Engineer: The target is a DUF3253 domain-containing protein from Bradyrhizobium: MKNPSPGMRRALRQAQLYGHLLVRNDRLYYPGGNHPICSVQVAREMVRSGWLRSQGGEYEITPEGQFAAETELSR

The starting antibody Fv, numbered sequentially along each chain, is: VH: QVQLVQSGAEVKKPGSSVKVSCKASGYTFSNSFISWVRQAPGQGLEYLGIIDILVGDSNYNEKFKGRVTITADKSTSTAYMELSSLRSEDTAVYYCARGLGYYGGLSGYFDVWGQGTMVTVSS VL: DVVMTQSPLSLPVTLGQPASISCRSSQSLLNSYGDNALYWFQQRPGQSPRRLIYKTSDRDSGVPDRFSGSGSGTDFTLKISRVEAEDVGVYYCMQSRRVPATFGQGTKLEIK

Backbone model:
């Protein structure tokens, strides 16, 4: 299983924390946030990797996504 | 044993700032989350914000954004909450609490609490 | 913000009798995994809050089985099957489905 990029890891940690991320103007936000976390294109890559799932205009973390986000930065 | 130990009580004047520490032990601090919650005397619980220790990102309750800063130091396993421009209504006990994230973290959300730090704001 | 409304706010109970606390959320707490992000905390006089229940019904280690949680969506209940003297305190529900995390007003349980 590939490791997420640093940007993907940050997005997955936010999704891990809140359970889901919202889509606005082709960007992902945590609920109530004003700063984009990542693009929808990056989110789709994380869906293809099995780390997020898309549901009703939201992206939610999967168990695989949580594991990927928590994998230690390698030595 | 998993423990969160907070710094001691503070008495502050209006307009000043306070920084409360929360030292963690007994678990892997570096990839966890620490939240801050306060409780005014005789009142309920109010969430202030959270820090993701692993990546260093903080998120705040908008009610306090601009006045609260949450940080962490991995080398000392310590999280900090700083509240600025203090007012008398900020008098409260301030708690830190552990979060381990959503999937392991529904079971890890606020599962361990610090002992609390009384902050009194008076003239 | 998700509003969490508890009832009753004051709950005098006779020792050994059951107690029931209601918590209602202004939005569904159900996630796509089928879990409700609903928690119960106990705060004994002079102490920090202690988590009793997570995921609506899962008891933390060391929590007596006389405590049980139930509910789904927007309506949740904490029950104590037989109240003991050590159960005196304030009980809070909390949600983590949406930011910010929000608490109910608290229910003060007292022995009458």

Analyst: All structures and outcomes here are computed predictions, with no measurement behind them.

Engineer: What does heavy-chain V55F do?

Analyst: It is superior to the start by the score and becomes the incumbent. In CDR-H2, Val55 rests against target Arg10 alone, whereas Phe55 reaches Arg9, Arg10 and Arg13. A broad aromatic ring can lie along long arginine side chains, which plausibly explains the gain, even though light-chain Tyr33 loses its hydrogen bonds to the target backbone at Ile61 and Thr62.

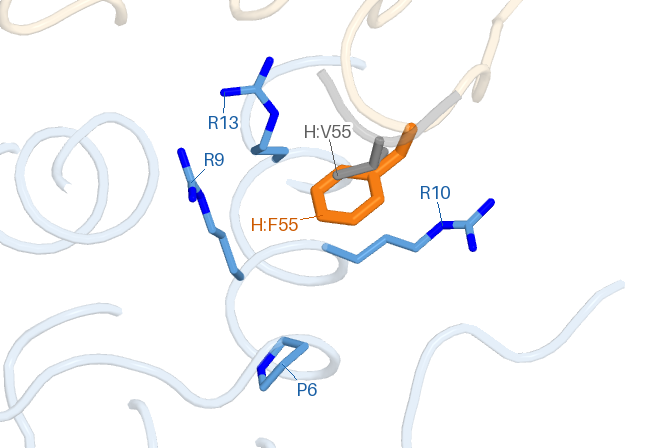
Heavy-chain V55F is shown with the old side chain in gray, the new one in orange, and target Pro6, Arg9, Arg10 and Arg13 in blue. The close-ups each come from a single predicted structure, whose polar contacts are dashed; a bond that most other predictions lack is treated as absent in the text.

Engineer: How about heavy-chain D57R + light-chain S32G?

Analyst: That design is far inferior by the score. Heavy-chain Asp57, in CDR-H2, forms a salt bridge with target Arg10 and both touches and hydrogen-bonds to Gln14. Arg57 holds no lasting contact, perhaps because Arg10 repels it. Light-chain Ser32, in CDR-L1, hydrogen-bonds to target Arg53 and Glu60, while Gly32 only grazes Arg53. This pair alone cannot apportion the loss.

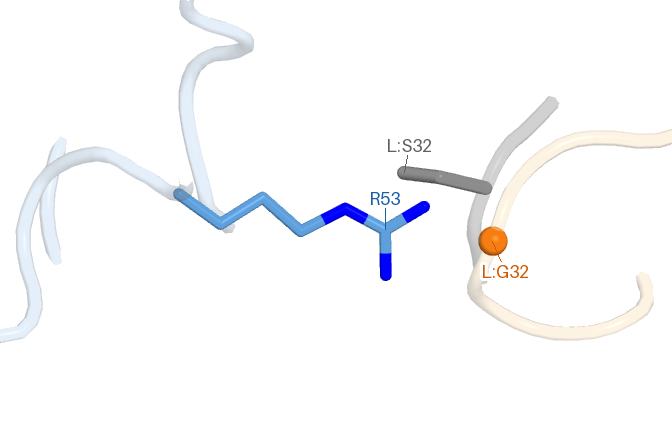
Light-chain S32G appears beside target Arg53, with the old binder laid onto the new pose.

Engineer: And heavy-chain L54E?

Analyst: It is about level by the score, so the incumbent stays. Leu54 in CDR-H2 leans on target Arg13, and Glu54 instead forms salt bridges with Arg9 and Arg13. Meanwhile heavy-chain Asn31 loses hydrogen bonds to target Arg13 and the Glu70 backbone, so the gains and losses may cancel.

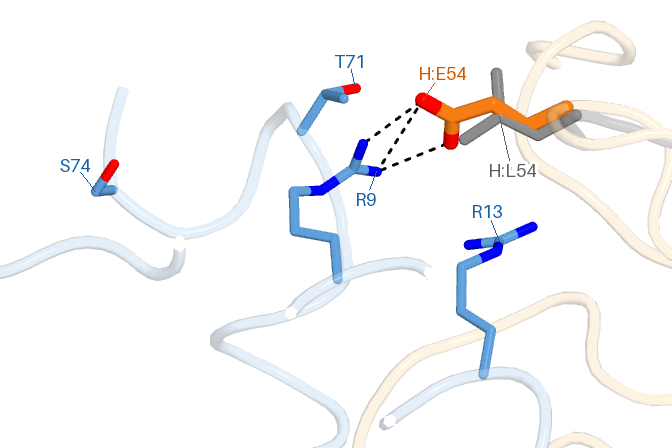
Heavy-chain L54E is drawn with target Arg9, Arg13, Thr71 and Ser74.

Engineer: What happens with heavy-chain D57P?

Analyst: By the score, it is far inferior to the incumbent. Pro57 only brushes target Gln14, giving up the aspartate's hydrogen bond there and its salt bridge to Arg10. Proline also restricts the backbone, which may add to the cost.

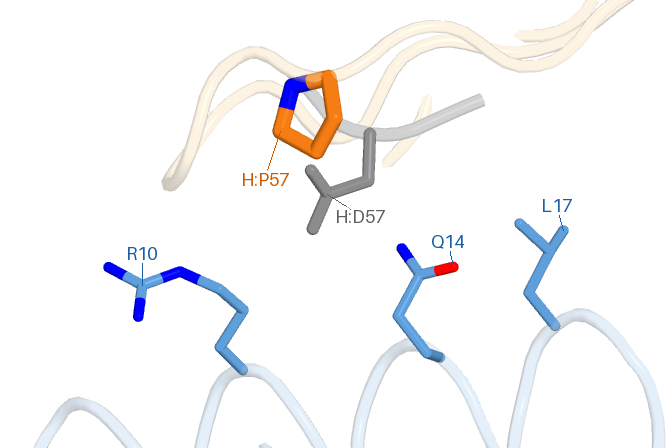
Heavy-chain D57P is shown near target Arg10, Gln14 and Leu17.

Engineer: And heavy-chain D57Y at the same position?

Analyst: This replacement is inferior by the score. Tyr57 still lies against target Gln14, but that hydrogen bond and the Arg10 salt bridge disappear, as does a bond from heavy-chain Asn31 to target Arg13. Packing alone seems a poor substitute for the carboxylate.

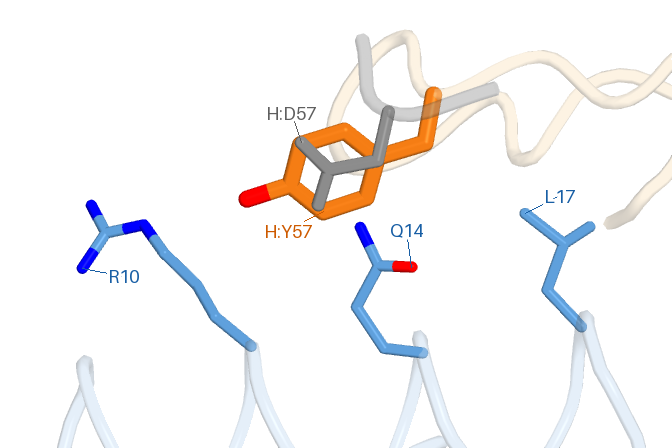
Target Arg10, Gln14 and Leu17 accompany heavy-chain D57Y.

Engineer: How does heavy-chain L54T + D57N fare?

Analyst: It comes out inferior by the score. Thr54 keeps the contact with target Arg13 and adds a hydrogen bond to it, and light-chain Arg97 gains one to target His20. But Asn57, similar to aspartate in shape yet uncharged, scarcely reaches target Arg10 and Gln14. The missing charge is the likely cause, although neither replacement is isolated.

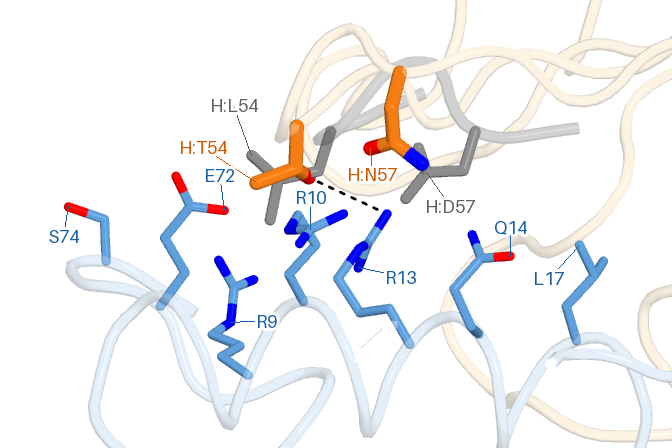
Heavy-chain L54T + D57N appears among target residues including Arg9, Arg10, Arg13 and Gln14.

Engineer: What about light-chain S32G alone?

Analyst: It is inferior by the score. Gly32 retains the backbone hydrogen bonds to target Arg53 and Glu60, but lacks the hydroxyl through which serine also bonds to Glu60, so that bond appears to matter. The drop is smaller than when heavy-chain D57R accompanies it, suggesting that the arginine carries its own cost.

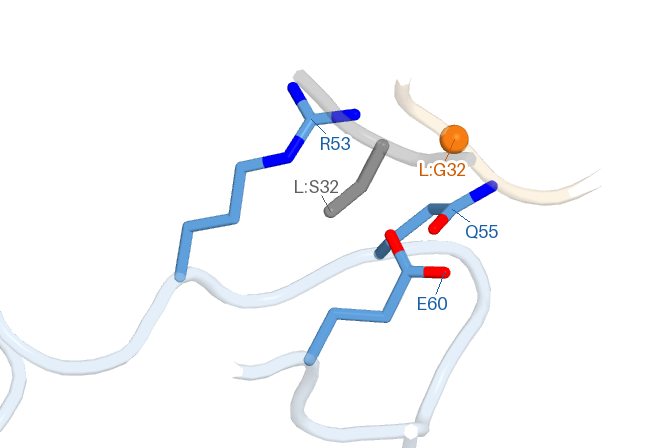
Light-chain S32G is drawn with target Arg53, Gln55 and Glu60.

Engineer: And light-chain S32T?

Analyst: The score puts it roughly even with the incumbent, which keeps Ser32. Threonine also has a hydroxyl, and preserves both the backbone bonds and the side-chain bond to target Glu60. It adds packing against target Arg53, Gln55 and Glu60, and heavy-chain Asn59 now meets target Leu17, without evident benefit.

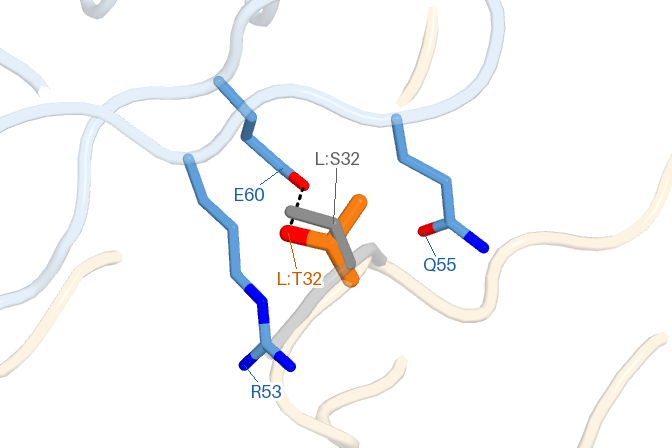
Light-chain S32T sits beside target Arg53, Gln55 and Glu60.

Engineer: What comes of heavy-chain L54Y?

Analyst: It is essentially tied by the score and is not carried forward. Tyr54 only skims target Arg9 and Arg13, where leucine packs against Arg13. That packing therefore seems to contribute little.

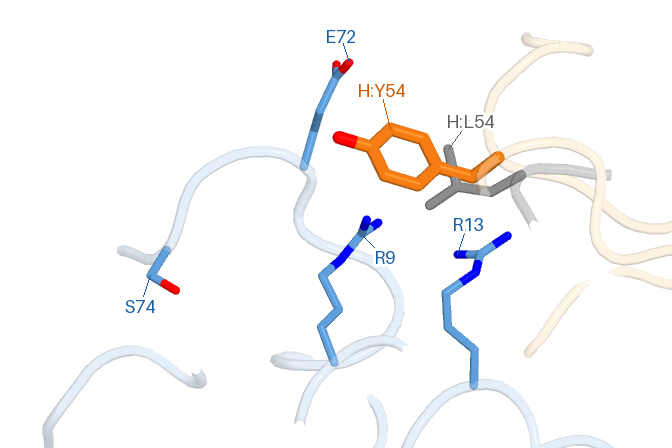
Heavy-chain L54Y is shown with target Arg9, Arg13, Glu72 and Ser74.

Engineer: How about heavy-chain L54E + F55V?

Analyst: The pair is far inferior by the score. It removes Leu54 from target Arg13 and the Phe55 ring from Arg9, Arg10 and Arg13, and no reliable pose emerges to show new contacts. Since L54E alone is neutral, losing the ring is the likelier cause. The start does have an interface with Val55, though, so the combination may matter too.

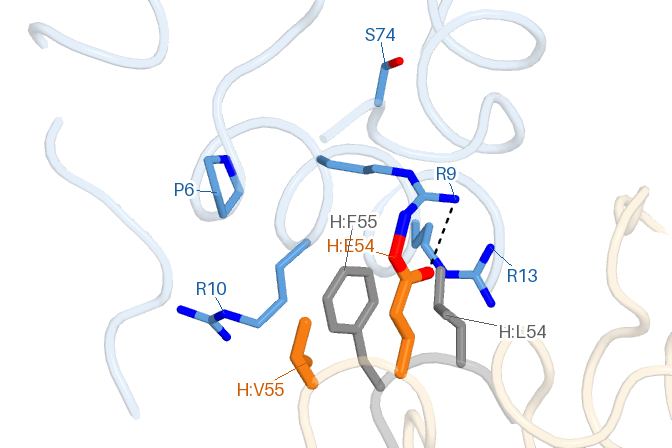
Heavy-chain L54E + F55V is drawn with target Pro6, Arg9, Arg10, Arg13 and Ser74.

Engineer: What does heavy-chain D52Y give?

Analyst: A design far inferior by the score. Asp52 in CDR-H2 sits against target Arg13 and forms a salt bridge with it. With Tyr52, the binder's placement is too uncertain to read contacts from. Lost charge, added bulk or both could be responsible.

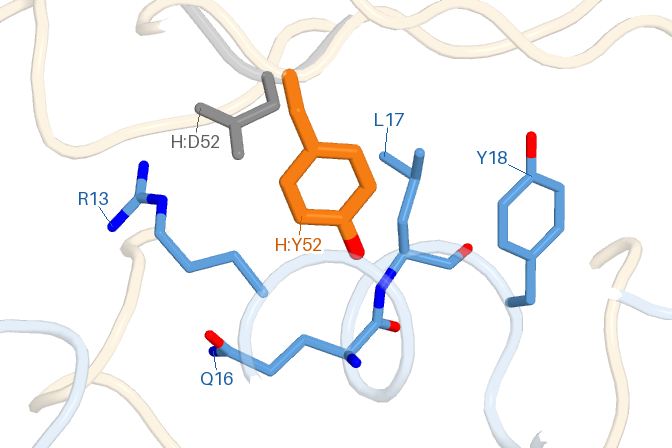
Heavy-chain D52Y is laid onto the earlier design's pose, beside target Arg13, Gln16, Leu17 and Tyr18.

Engineer: And light-chain S32Y?

Analyst: By the score, that is inferior. Tyr32 rests on target Glu60 but makes none of serine's hydrogen bonds to Arg53 and Glu60, possibly because the ring keeps the loop from settling close. Heavy-chain Asn31 also loses bonds to target Arg13 and the Glu70 backbone, while picking up contact with Leu73.

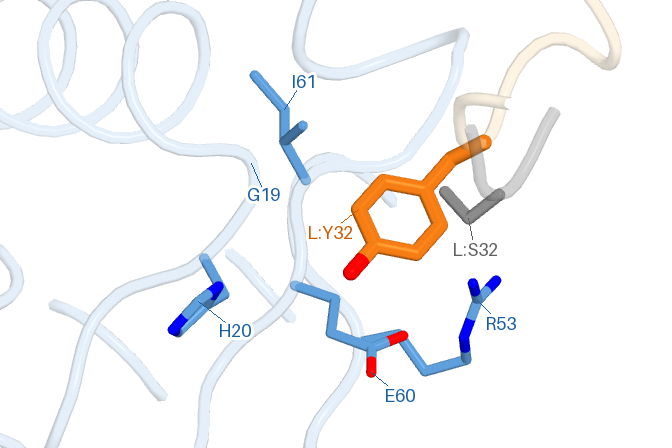
Light-chain S32Y appears with target Gly19, His20, Arg53, Glu60 and Ile61, with the old binder laid onto the new pose.

Engineer: How does light-chain S32N compare?

Analyst: It too is inferior to the incumbent by the score. Asn32 touches and hydrogen-bonds to target Glu60, but serine's backbone bonds to Arg53 and Glu60 are gone, along with a bond from light-chain Arg98 to target His20. A polar side chain apparently does not suffice unless the backbone also stays engaged.

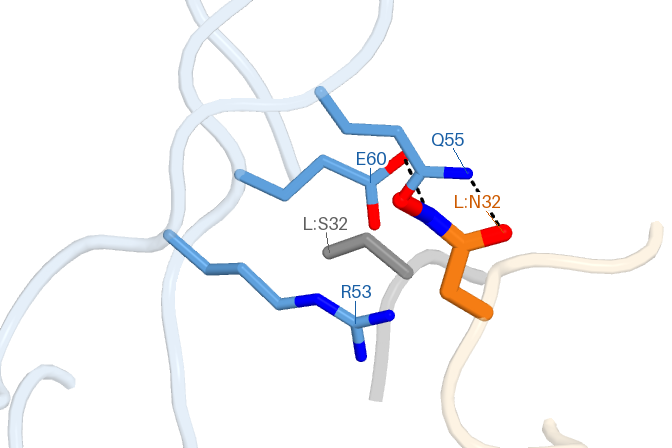
Target Arg53, Gln55 and Glu60 are drawn around light-chain S32N.

Engineer: What about heavy-chain D52P?

Analyst: It ranks far inferior by the score. Proline cannot reproduce the salt bridge from Asp52 to target Arg13, and the complex has no dependable pose. With a compact residue and a bulky one both faring badly, the lost carboxylate is the simplest shared explanation, though proline may also distort the loop.

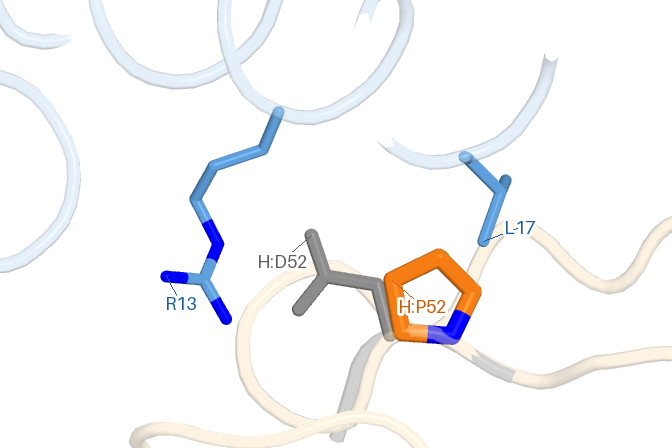
Heavy-chain D52P is overlaid on the earlier design's pose, near target Arg13 and Leu17.

Engineer: And heavy-chain N31D + light-chain D35N?

Analyst: Together they are inferior by the score. Heavy-chain Asn31, in CDR-H1, hydrogen-bonds to target Arg9, Arg13 and the Glu70 backbone, whereas Asp31 keeps only its own backbone bond to Arg13. Heavy-chain Asn59 also stops packing against target Tyr18. Light-chain position 35, in CDR-L1, has no persistent contact either way. That points toward N31D, which removes a hydrogen-bond donor, but an indirect effect of D35N remains possible.

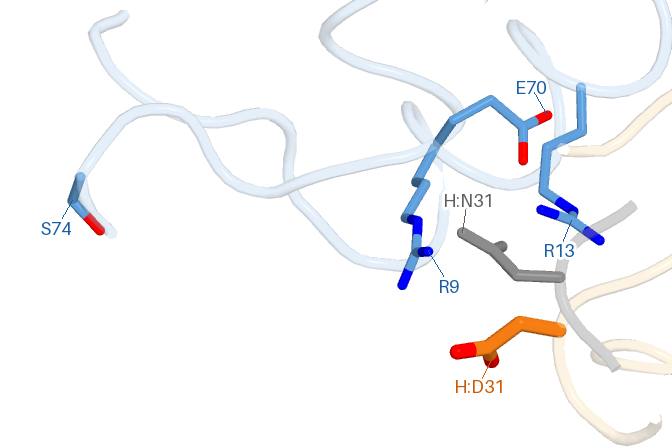
Heavy-chain N31D is shown with target Arg9, Arg13, Glu70 and Ser74.

Engineer: How does heavy-chain L54E + light-chain A101Y fare?

Analyst: This design is superior by the score, and both replacements enter the incumbent. Heavy-chain Glu54 trades leucine's contact with target Arg13 for a salt bridge to Arg9. In CDR-L3, light-chain Ala101 has no stable contact, but the longer Tyr101 hydrogen-bonds to the backbone of target Leu17. Light-chain Val99 also gains contact with Leu17, while heavy-chain Asn31 loses bonds to target Arg13 and Glu70. Because L54E alone is neutral, the tyrosine probably supplies the gain, though the two might cooperate.

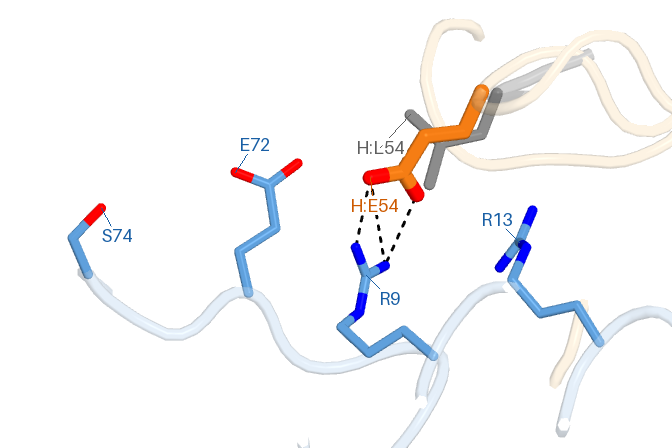
Heavy-chain L54E appears beside target Arg9, Arg13, Glu72 and Ser74.

Engineer: What happens with heavy-chain F55E + S58I?

Analyst: Against the new incumbent, it is far inferior by the score. Phe55 covers target Arg9, Arg10 and Arg13 and has a backbone bond to Arg10, while Ser58, also in CDR-H2, bonds through its backbone to target Tyr18. The variant cannot be placed with confidence, so its contacts are unknown. Losing the ring would fit the earlier results, but Ile58 may contribute.

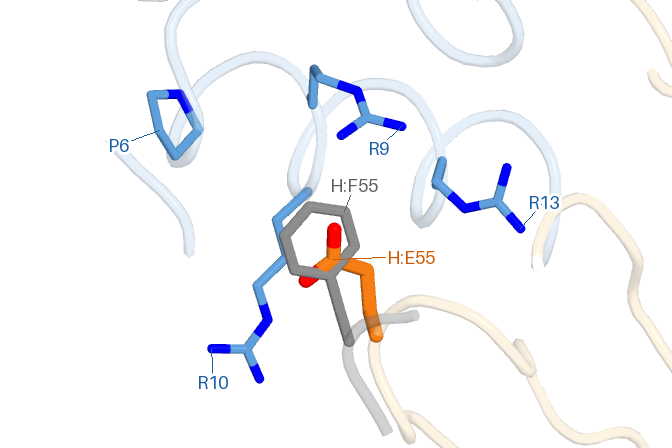
Heavy-chain F55E is drawn with target Pro6, Arg9, Arg10 and Arg13.

Engineer: And heavy-chain Y109S?

Analyst: It is superior by the score and takes over as the incumbent. Tyr109 in CDR-H3 lies against target Gln16 and hydrogen-bonds to its backbone. Ser109 makes no sustained contact, and light-chain Val99 loses its contact with target Leu17. The contacts do not explain this gain.

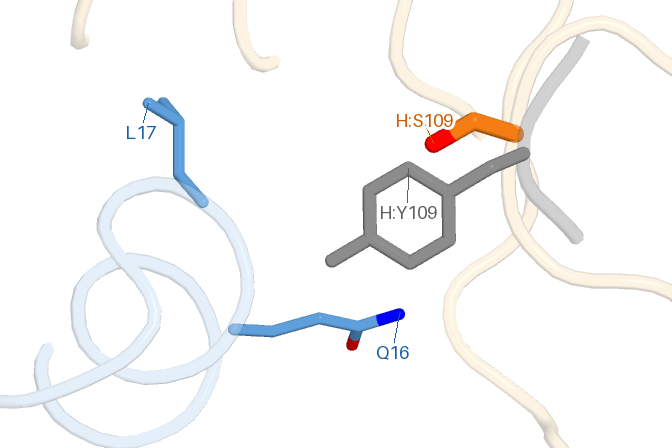
Heavy-chain Y109S is shown near target Gln16 and Leu17.

Engineer: Which design is best overall?

Analyst: The one carrying heavy-chain L54E + V55F + Y109S and light-chain A101Y. It is far superior to the start by the score, with a confidently predicted interface. Its sequence is: VH: QVQLVQSGAEVKKPGSSVKVSCKASGYTFSNSFISWVRQAPGQGLEYLGIIDIEFGDSNYNEKFKGRVTITADKSTSTAYMELSSLRSEDTAVYYCARGLGYYGGLSGSFDVWGQGTMVTVSS VL: DVVMTQSPLSLPVTLGQPASISCRSSQSLLNSYGDNALYWFQQRPGQSPRRLIYKTSDRDSGVPDRFSGSGSGTDFTLKISRVEAEDVGVYYCMQSRRVPYTFGQGTKLEIK

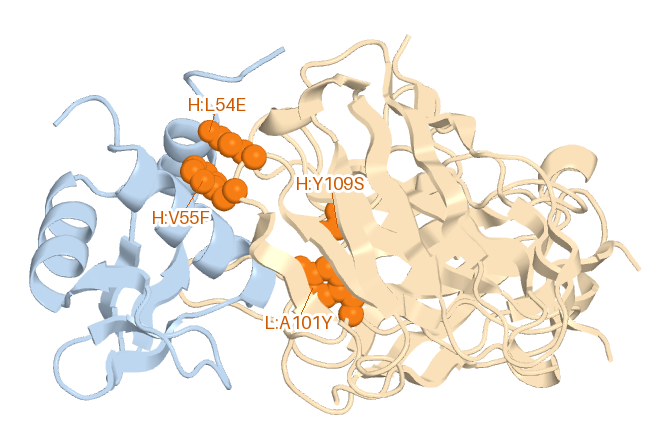
The whole final complex has the target in pale blue, the binder in pale orange, and side chains that differ from the start as orange spheres.

Engineer: So what does this target want from a binder?

Analyst: At the target's helical patch of Arg9, Arg10 and Arg13, the predictions favor acids beside an aromatic ring: heavy-chain Asp52 paired with Arg13, Asp57 paired with Arg10, and Phe55 across all three. Heavy-chain position 54 is permissive, with leucine, glutamate and tyrosine comparable.

At target Arg53 and Glu60, they favor a small hydroxyl residue, serine or threonine, at light-chain position 32, keeping both backbone and side-chain hydrogen bonds. Tyrosine at light-chain position 101 appears useful for reaching the target's Leu17 backbone, and serine is preferred to tyrosine at heavy-chain position 109 for unclear reasons.

The modelled interface also has heavy-chain Phe33 and Ile50 on target Leu17, heavy-chain Tyr102 on target Phe67, and light-chain Arg97 paired with target Glu60, though no replacement tests these.

The predictions disfavor removing either key aspartate, giving up the ring at heavy-chain position 55, and placing glycine, asparagine or tyrosine at light-chain position 32. More tentatively, they favor leaving heavy-chain Asn31 in place.